Engineer: The target is a transposase IS200-like domain-containing protein: MEISNKEKEYHHEPHMVYSCQYHVIFCPKYRRNVLKDGIDVRLKELILEKQDEYQYKILEMEVMPDHVHLLIDINPRLGVYHVINQIKGYTSSVLRNEFPALKRKIPTLWTHSKFISTVGSVTLESVQKYIEDQKGK

The starting minibinder is: SEEERELRRRLLWLGVIVDMVLQPIEKITDKDIEEALSLFSIEQLKDARKFVKALYKQGKINDKQFKRMMRLIDKQIKKLQ

This is the structural model for those sequences.
Amino acid sequence: MEISNKEKEYHHEPHMVYSCQYHVIFCPKYRRNVLKDGIDVRLKELILEKQDEYQYKILEMEVMPDHVHLLIDINPRLGVYHVINQIKGYTSSVLRNEFPALKRKIPTLWTHSKFISTVGSVTLESVQKYIEDQKGK
Amino acid sequence: SEEERELRRRLLWLGVIVDMVLQPIEKITDKDIEEALSLFSIEQLKDARKFVKALYKQGKINDKQFKRMMRLIDKQIKKLQ
Repeated sequence: MEISNKEKEYHHEPHMVYSCQYHVIFCPKYRRNVLKDGIDVRLKELILEKQDEYQYKILEMEVMPDHVHLLIDINPRLGVYHVINQIKGYTSSVLRNEFPALKRKIPTLWTHSKFISTVGSVTLESVQKYIEDQKGK
Repeated sequence: SEEERELRRRLLWLGVIVDMVLQPIEKITDKDIEEALSLFSIEQLKDARKFVKALYKQGKINDKQFKRMMRLIDKQIKKLQ
């Protein structure tokens, strides 16, 4: 299943502008480099499969061996912590079952810690400007 | 492309920095920031440090925001060295 390459967006209505997007970062237990060798591909599939059931949309996803970074749009009626915990619980269960070596390496897939932050238009503009300025004006 | 993926990666991690530093000081604790920074690699922390300096020079953050974020980034860098 393909990962979307769509640009980050703000939801617009005729009379107001708002964002329902979150930056979410979480890591394997002990920040082990385990999200590779097929586990990374399978993880992406599992996260994309649950979008309807858990009522979220993946706008951007990066899986590195030692962390996951999501730009995620979540149904505003749901708690973001609840949805992220569902994702972590589901993916931990499936991946540890499908990859026995993973189960032997760590007692649980994900560390308890996670980062969640809302995304604003000023945030993206500031980062883009910094990166642009570095390209050699 | 690999360059495009690298750009997106930088946007994601630096976006986290901006989101934290622009929060009103009373709305985010040092512990919140420390927890988030613990997820950054040493290379990402060094990039974040340069970025925070750039924001300050551009007048986008005030002295309190700048000093707080620089202190916490430097603290995390020292833990990883």

Analyst: All structures and outcomes here are computed, and none is confirmed by experiment.

Engineer: What does D19G do in the binder's first helix?

Analyst: It scores about level with the start, which remains the current lead. Aspartate hydrogen-bonds to the target's S117 and T123, while glycine only grazes S117 and T118. Those bonds seem to add little, perhaps because burying a charge has its own cost.

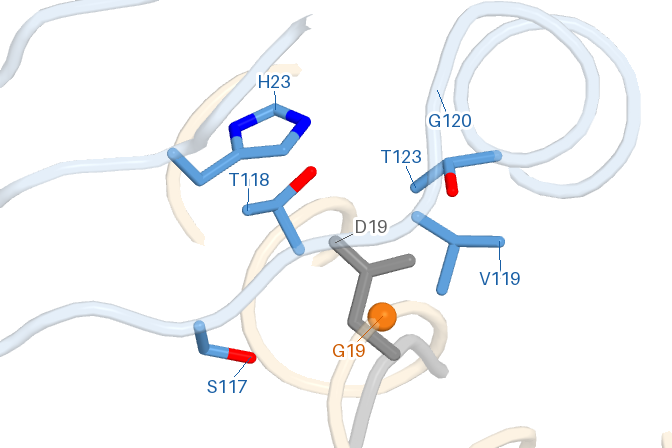
D19G, with the old side chain gray, the new one orange, and target residues including S117, T118 and T123 blue. Here and below, any dashes link polar atoms that lie close in one sampled model; the discussion ignores those that don't recur across predictions.

Engineer: And R10K, in the same helix?

Analyst: The result is essentially a tie, so R10 stays. Lysine still rests against the target's I131 but loses the hydrogen bond to Q134, which appears dispensable.

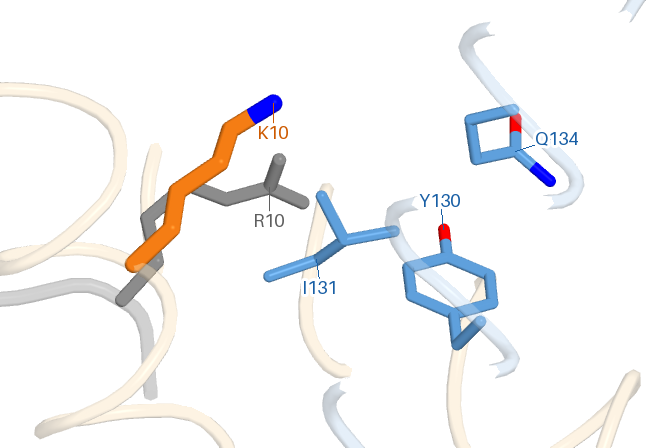
R10K beside the target's I131 and Q134.

Engineer: How does R9L+A36V fare, in helices 1 and 2?

Analyst: It outperforms the start in silico and becomes the current lead. L9 gives up a salt bridge to the target's E62 but still lies against it. V36 offers the target's F115 more nonpolar surface than alanine does. The binder's Q23 also gains a hydrogen bond to the target's S117. Either mutation could be responsible.

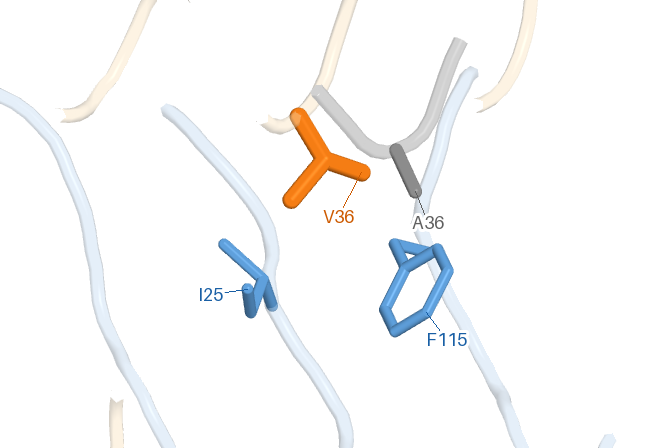
A36V near the target's I25 and F115.

Engineer: What about L11R in helix 1?

Analyst: This variant scores above the current lead and replaces it. Leucine sits against the target's V127 and I131. Arginine keeps the V127 contact and reaches E60 for a salt bridge. Its long hydrocarbon stem and charged tip probably suit this border between nonpolar and acidic surface.

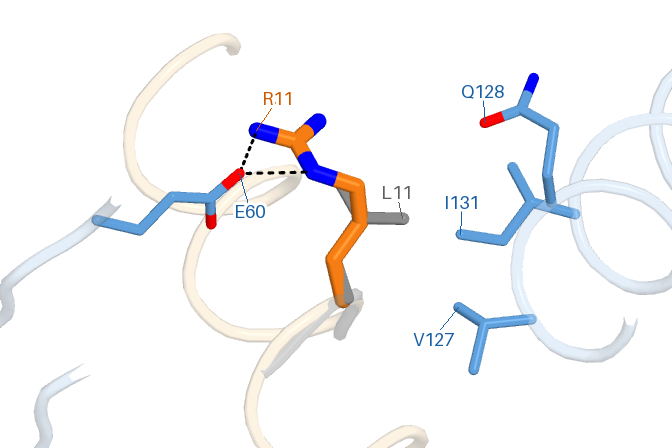
L11R with the target's E60, V127 and I131.

Engineer: Next is D19S+D32Q, in helices 1 and 2.

Analyst: The pair outperforms the current lead in silico, and both mutations carry forward. D19, here hydrogen-bonded to the target's H23 and T123, becomes a serine that only brushes that area. Position 32 has no lasting target contact either way. Shedding negative charge may help, but the contacts don't explain the gain.

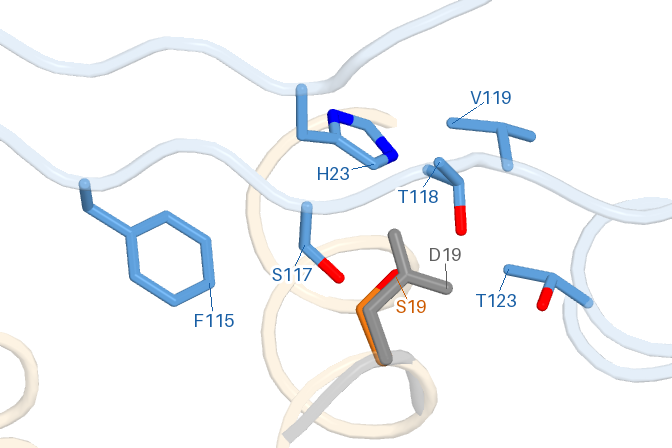
D19S among the target's H23, S117, T118 and T123.

Engineer: What happens with R11V+V36S?

Analyst: It scores far below the current lead and is dropped. V11 touches the target's V127 but cannot make the salt bridge to E60. S36 still meets the target's F115, though a small polar side chain is a poorer match for that ring. Both could contribute.

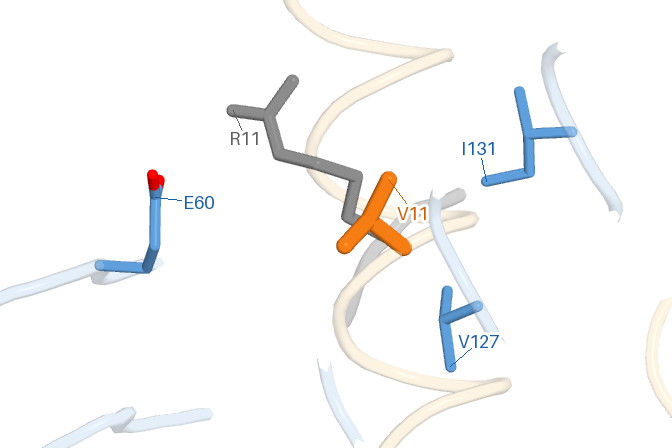
R11V near the target's E60 and V127.

Engineer: And S38I+D47E, in helices 2 and 3?

Analyst: Little changes, and the current lead stands. S38 hydrogen-bonds to the target's R31, which isoleucine hardly reaches. E47, like aspartate, hydrogen-bonds to the target's Y130, and also leans against it. The R31 bonds look expendable, unless the mutations offset each other.

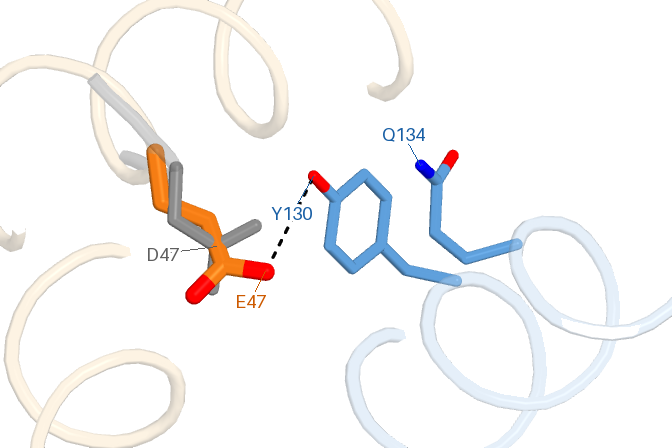
D47E beside the target's Y130 and Q134.

Engineer: How does W13Q do in helix 1?

Analyst: It scores above the current lead and takes its place. Tryptophan covers the target's I25, H67 and H69, whereas glutamine just skims H69. However, the binder's neighboring L12 gains contact with the target's M61 and a backbone hydrogen bond to H69. The bulky ring may have kept the helix from settling against these strands.

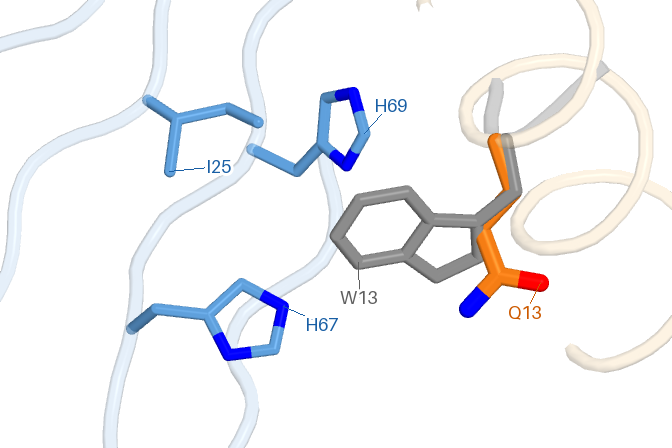
W13Q with the target's I25, H67 and H69.

Engineer: What about R8Y+L14R, both in helix 1?

Analyst: The variant underperforms the current lead badly in silico and is discarded. No reliable bound arrangement emerges, so its contacts are unknown. In the current lead, R8 forms a salt bridge with the target's E62, and L14 nestles against V127, Y130 and I131. Putting a charge on that nonpolar patch is a plausible cause, but R8Y may contribute.

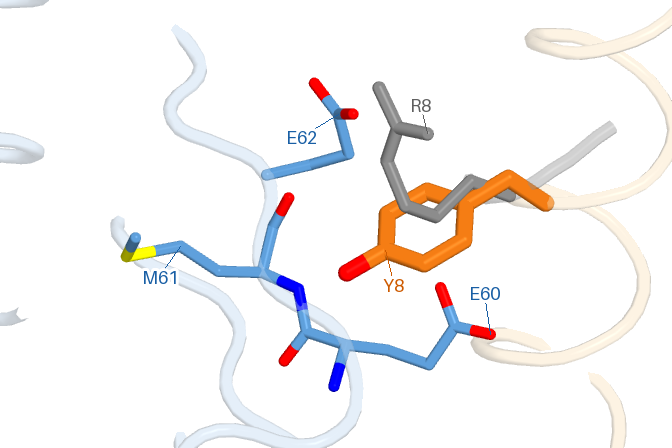
R8Y, overlaid on the earlier design's pose, near the target's E60, M61 and E62.

Engineer: And A54E in helix 3?

Analyst: It scores on a par with the current lead and isn't kept. Both side chains touch the target's Y130, although the binder's Q58 loses contact with the target's K129. The position seems to tolerate extra size and charge.

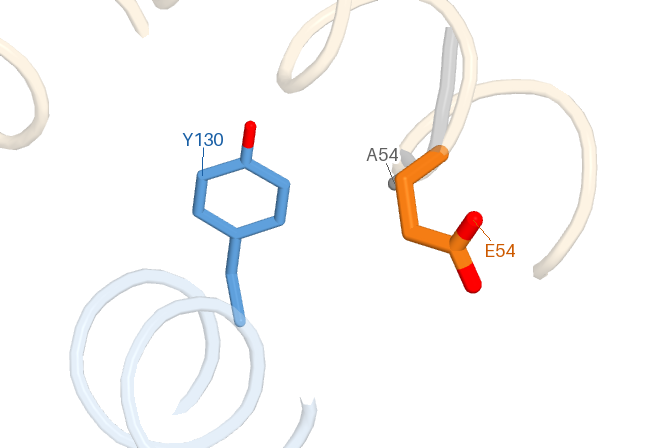
A54E beside the target's Y130.

Engineer: What does S19Y do in helix 1?

Analyst: That scores far below the current lead, so serine stays. Tyrosine presses on the target's F115 and S117, where serine makes only light contact. Meanwhile, the binder's L14 loses the target's I131, and Q23 loses its bond to S117. With glycine, aspartate and serine all accommodated, the ring is probably too large.

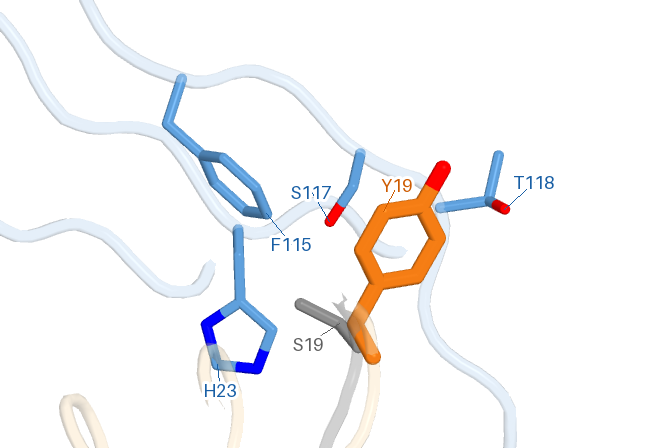
S19Y with the target's H23, F115 and S117.

Engineer: How about D47E alone?

Analyst: It is about even with the current lead, which keeps D47. This time glutamate rests on the target's Y130 without aspartate's hydrogen bonds, suggesting that packing can stand in for them.

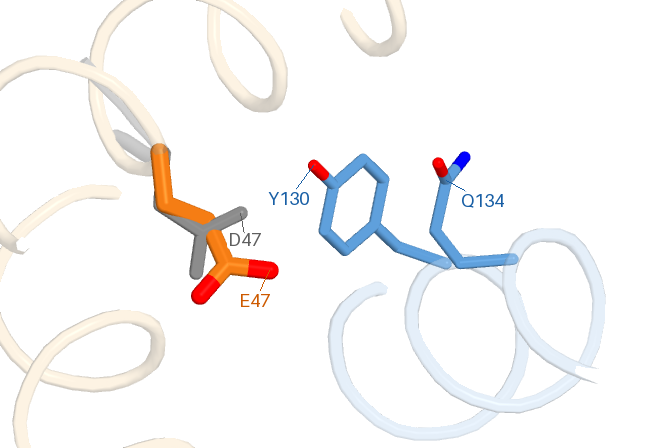
D47E alone, near the target's Y130 and Q134.

Engineer: And R8M+L22R, both in helix 1?

Analyst: They make no real difference, and neither is adopted. M8 trades the salt bridge to the target's E62 for packing along E60, M61 and E62. L22 scarcely meets the target's T123, while R22 lies against V122. Position 8 apparently needs no charge, at least in this pairing.

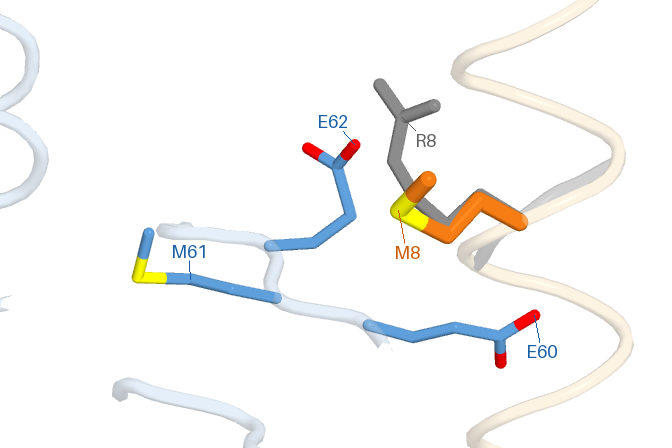
R8M along the target's E60, M61 and E62.

Engineer: What comes of V36I+S38T in helix 2?

Analyst: This variant roughly matches the current lead without replacing it. I36 extends valine's contact with the target's F115 to I25 and K114, and threonine's hydroxyl preserves the hydrogen bonding to R31. Losses at the target's H69, from the binder's L12 and V16, may cancel any benefit.

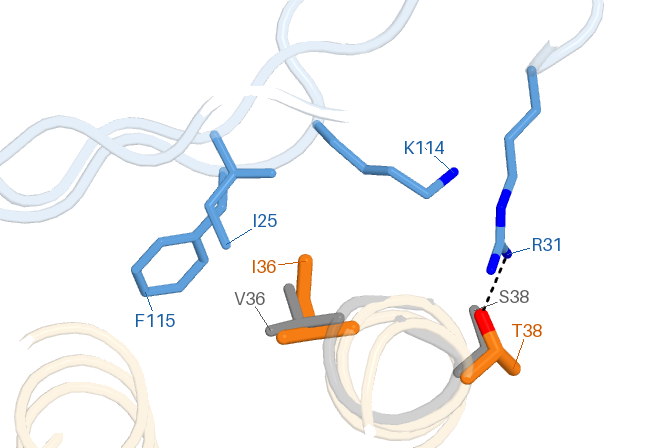
V36I+S38T with the target's I25, R31, K114 and F115.

Engineer: And K60R, in a binder loop?

Analyst: It scores neither clearly above nor below the current lead, so K60 stays. Lysine glances off the target's S126, and arginine reaches V122. The charge is unchanged, and the site seems peripheral.

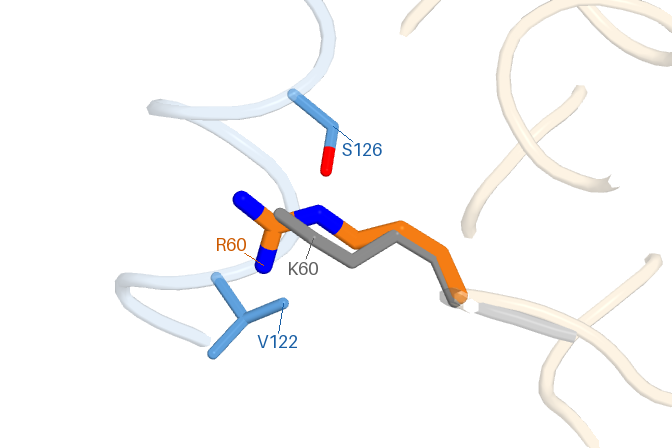
K60R near the target's V122 and S126.

Engineer: How does L39S+D47N fare, in helices 2 and 3?

Analyst: It underperforms the current lead by a wide margin in silico and is set aside. L39 fits against the target's I25, R31 and H67. Serine hydrogen-bonds to R31 and keeps H67 but loses I25. N47 hardly meets the target's Y130, and the binder's K50 loses that ring too. Either the lost nonpolar packing or the looser hold on Y130 could account for it.

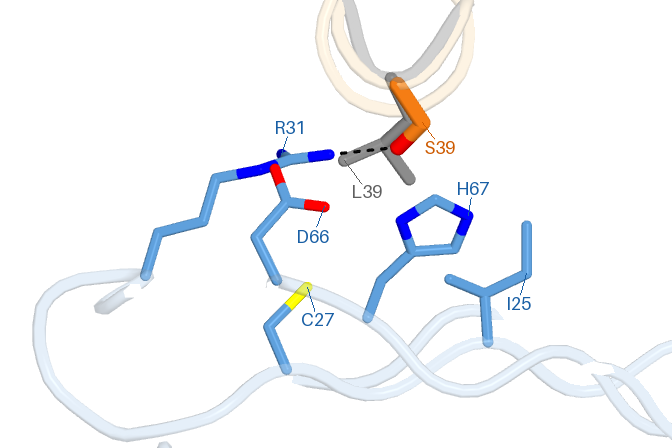
L39S among the target's I25, R31 and H67.

Engineer: And Q23R+L39Q, in the loop after helix 1 and in helix 2?

Analyst: The pair scores far below the current lead and isn't kept. Its placement on the target is too uncertain to read contacts from. It replaces both the glutamine bonded to the target's S117 and the leucine against I25. Both variants with a polar residue at binder position 39 fare poorly, which implicates that site, though neither isolates it.

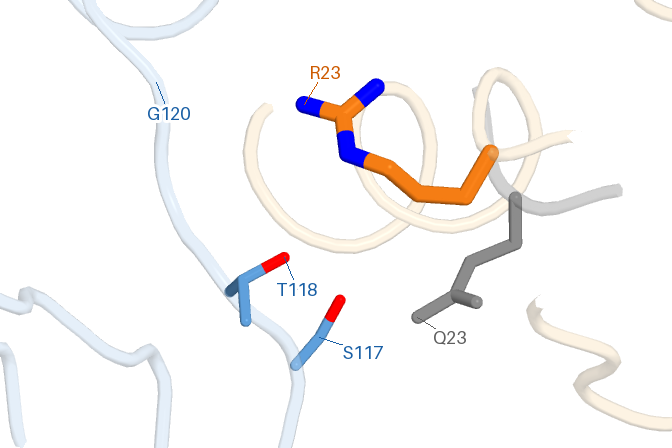
Q23R, overlaid on the earlier design's pose, near the target's S117 and T118.

Engineer: Which design comes out best overall?

Analyst: The one carrying R9L+L11R+W13Q+D19S+D32Q+A36V. It scores far above the start, with a confidently predicted interface: SEEERELRLRRLQLGVIVSMVLQPIEKITDKQIEEVLSLFSIEQLKDARKFVKALYKQGKINDKQFKRMMRLIDKQIKKLQ

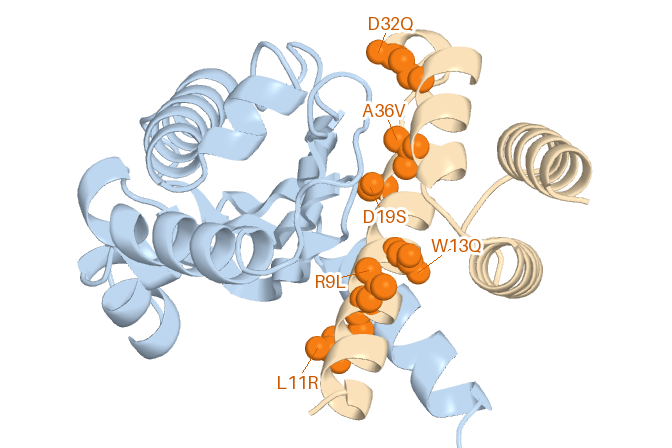
The final complex, with the target pale blue, the binder pale orange, and side chains that differ from the start as orange spheres.

Engineer: What does this target want from a binder?

Analyst: The predictions favor nonpolar packing in two regions. The binder's L14 and F51 cover the target helix around V127 and Y130. The binder's L12, V16, M20, V36 and L39 cover the strands around I25, H69 and F115. Several of these positions are never varied, so their case rests on modelled contacts alone.

On the binder, the predictions also favor arginine at 11 to reach the target's E60, glutamine over tryptophan at 13, a small residue at 19, and valine or isoleucine at 36. Position 47 takes aspartate or glutamate against the target's Y130, while 10, 38, 54 and 60 tolerate the substitutions tried.

The clearest thing to avoid is a bulky ring at binder position 19. Charge at 14 and polar residues at 36 or 39 also look unfavorable, though that evidence comes only from paired mutations.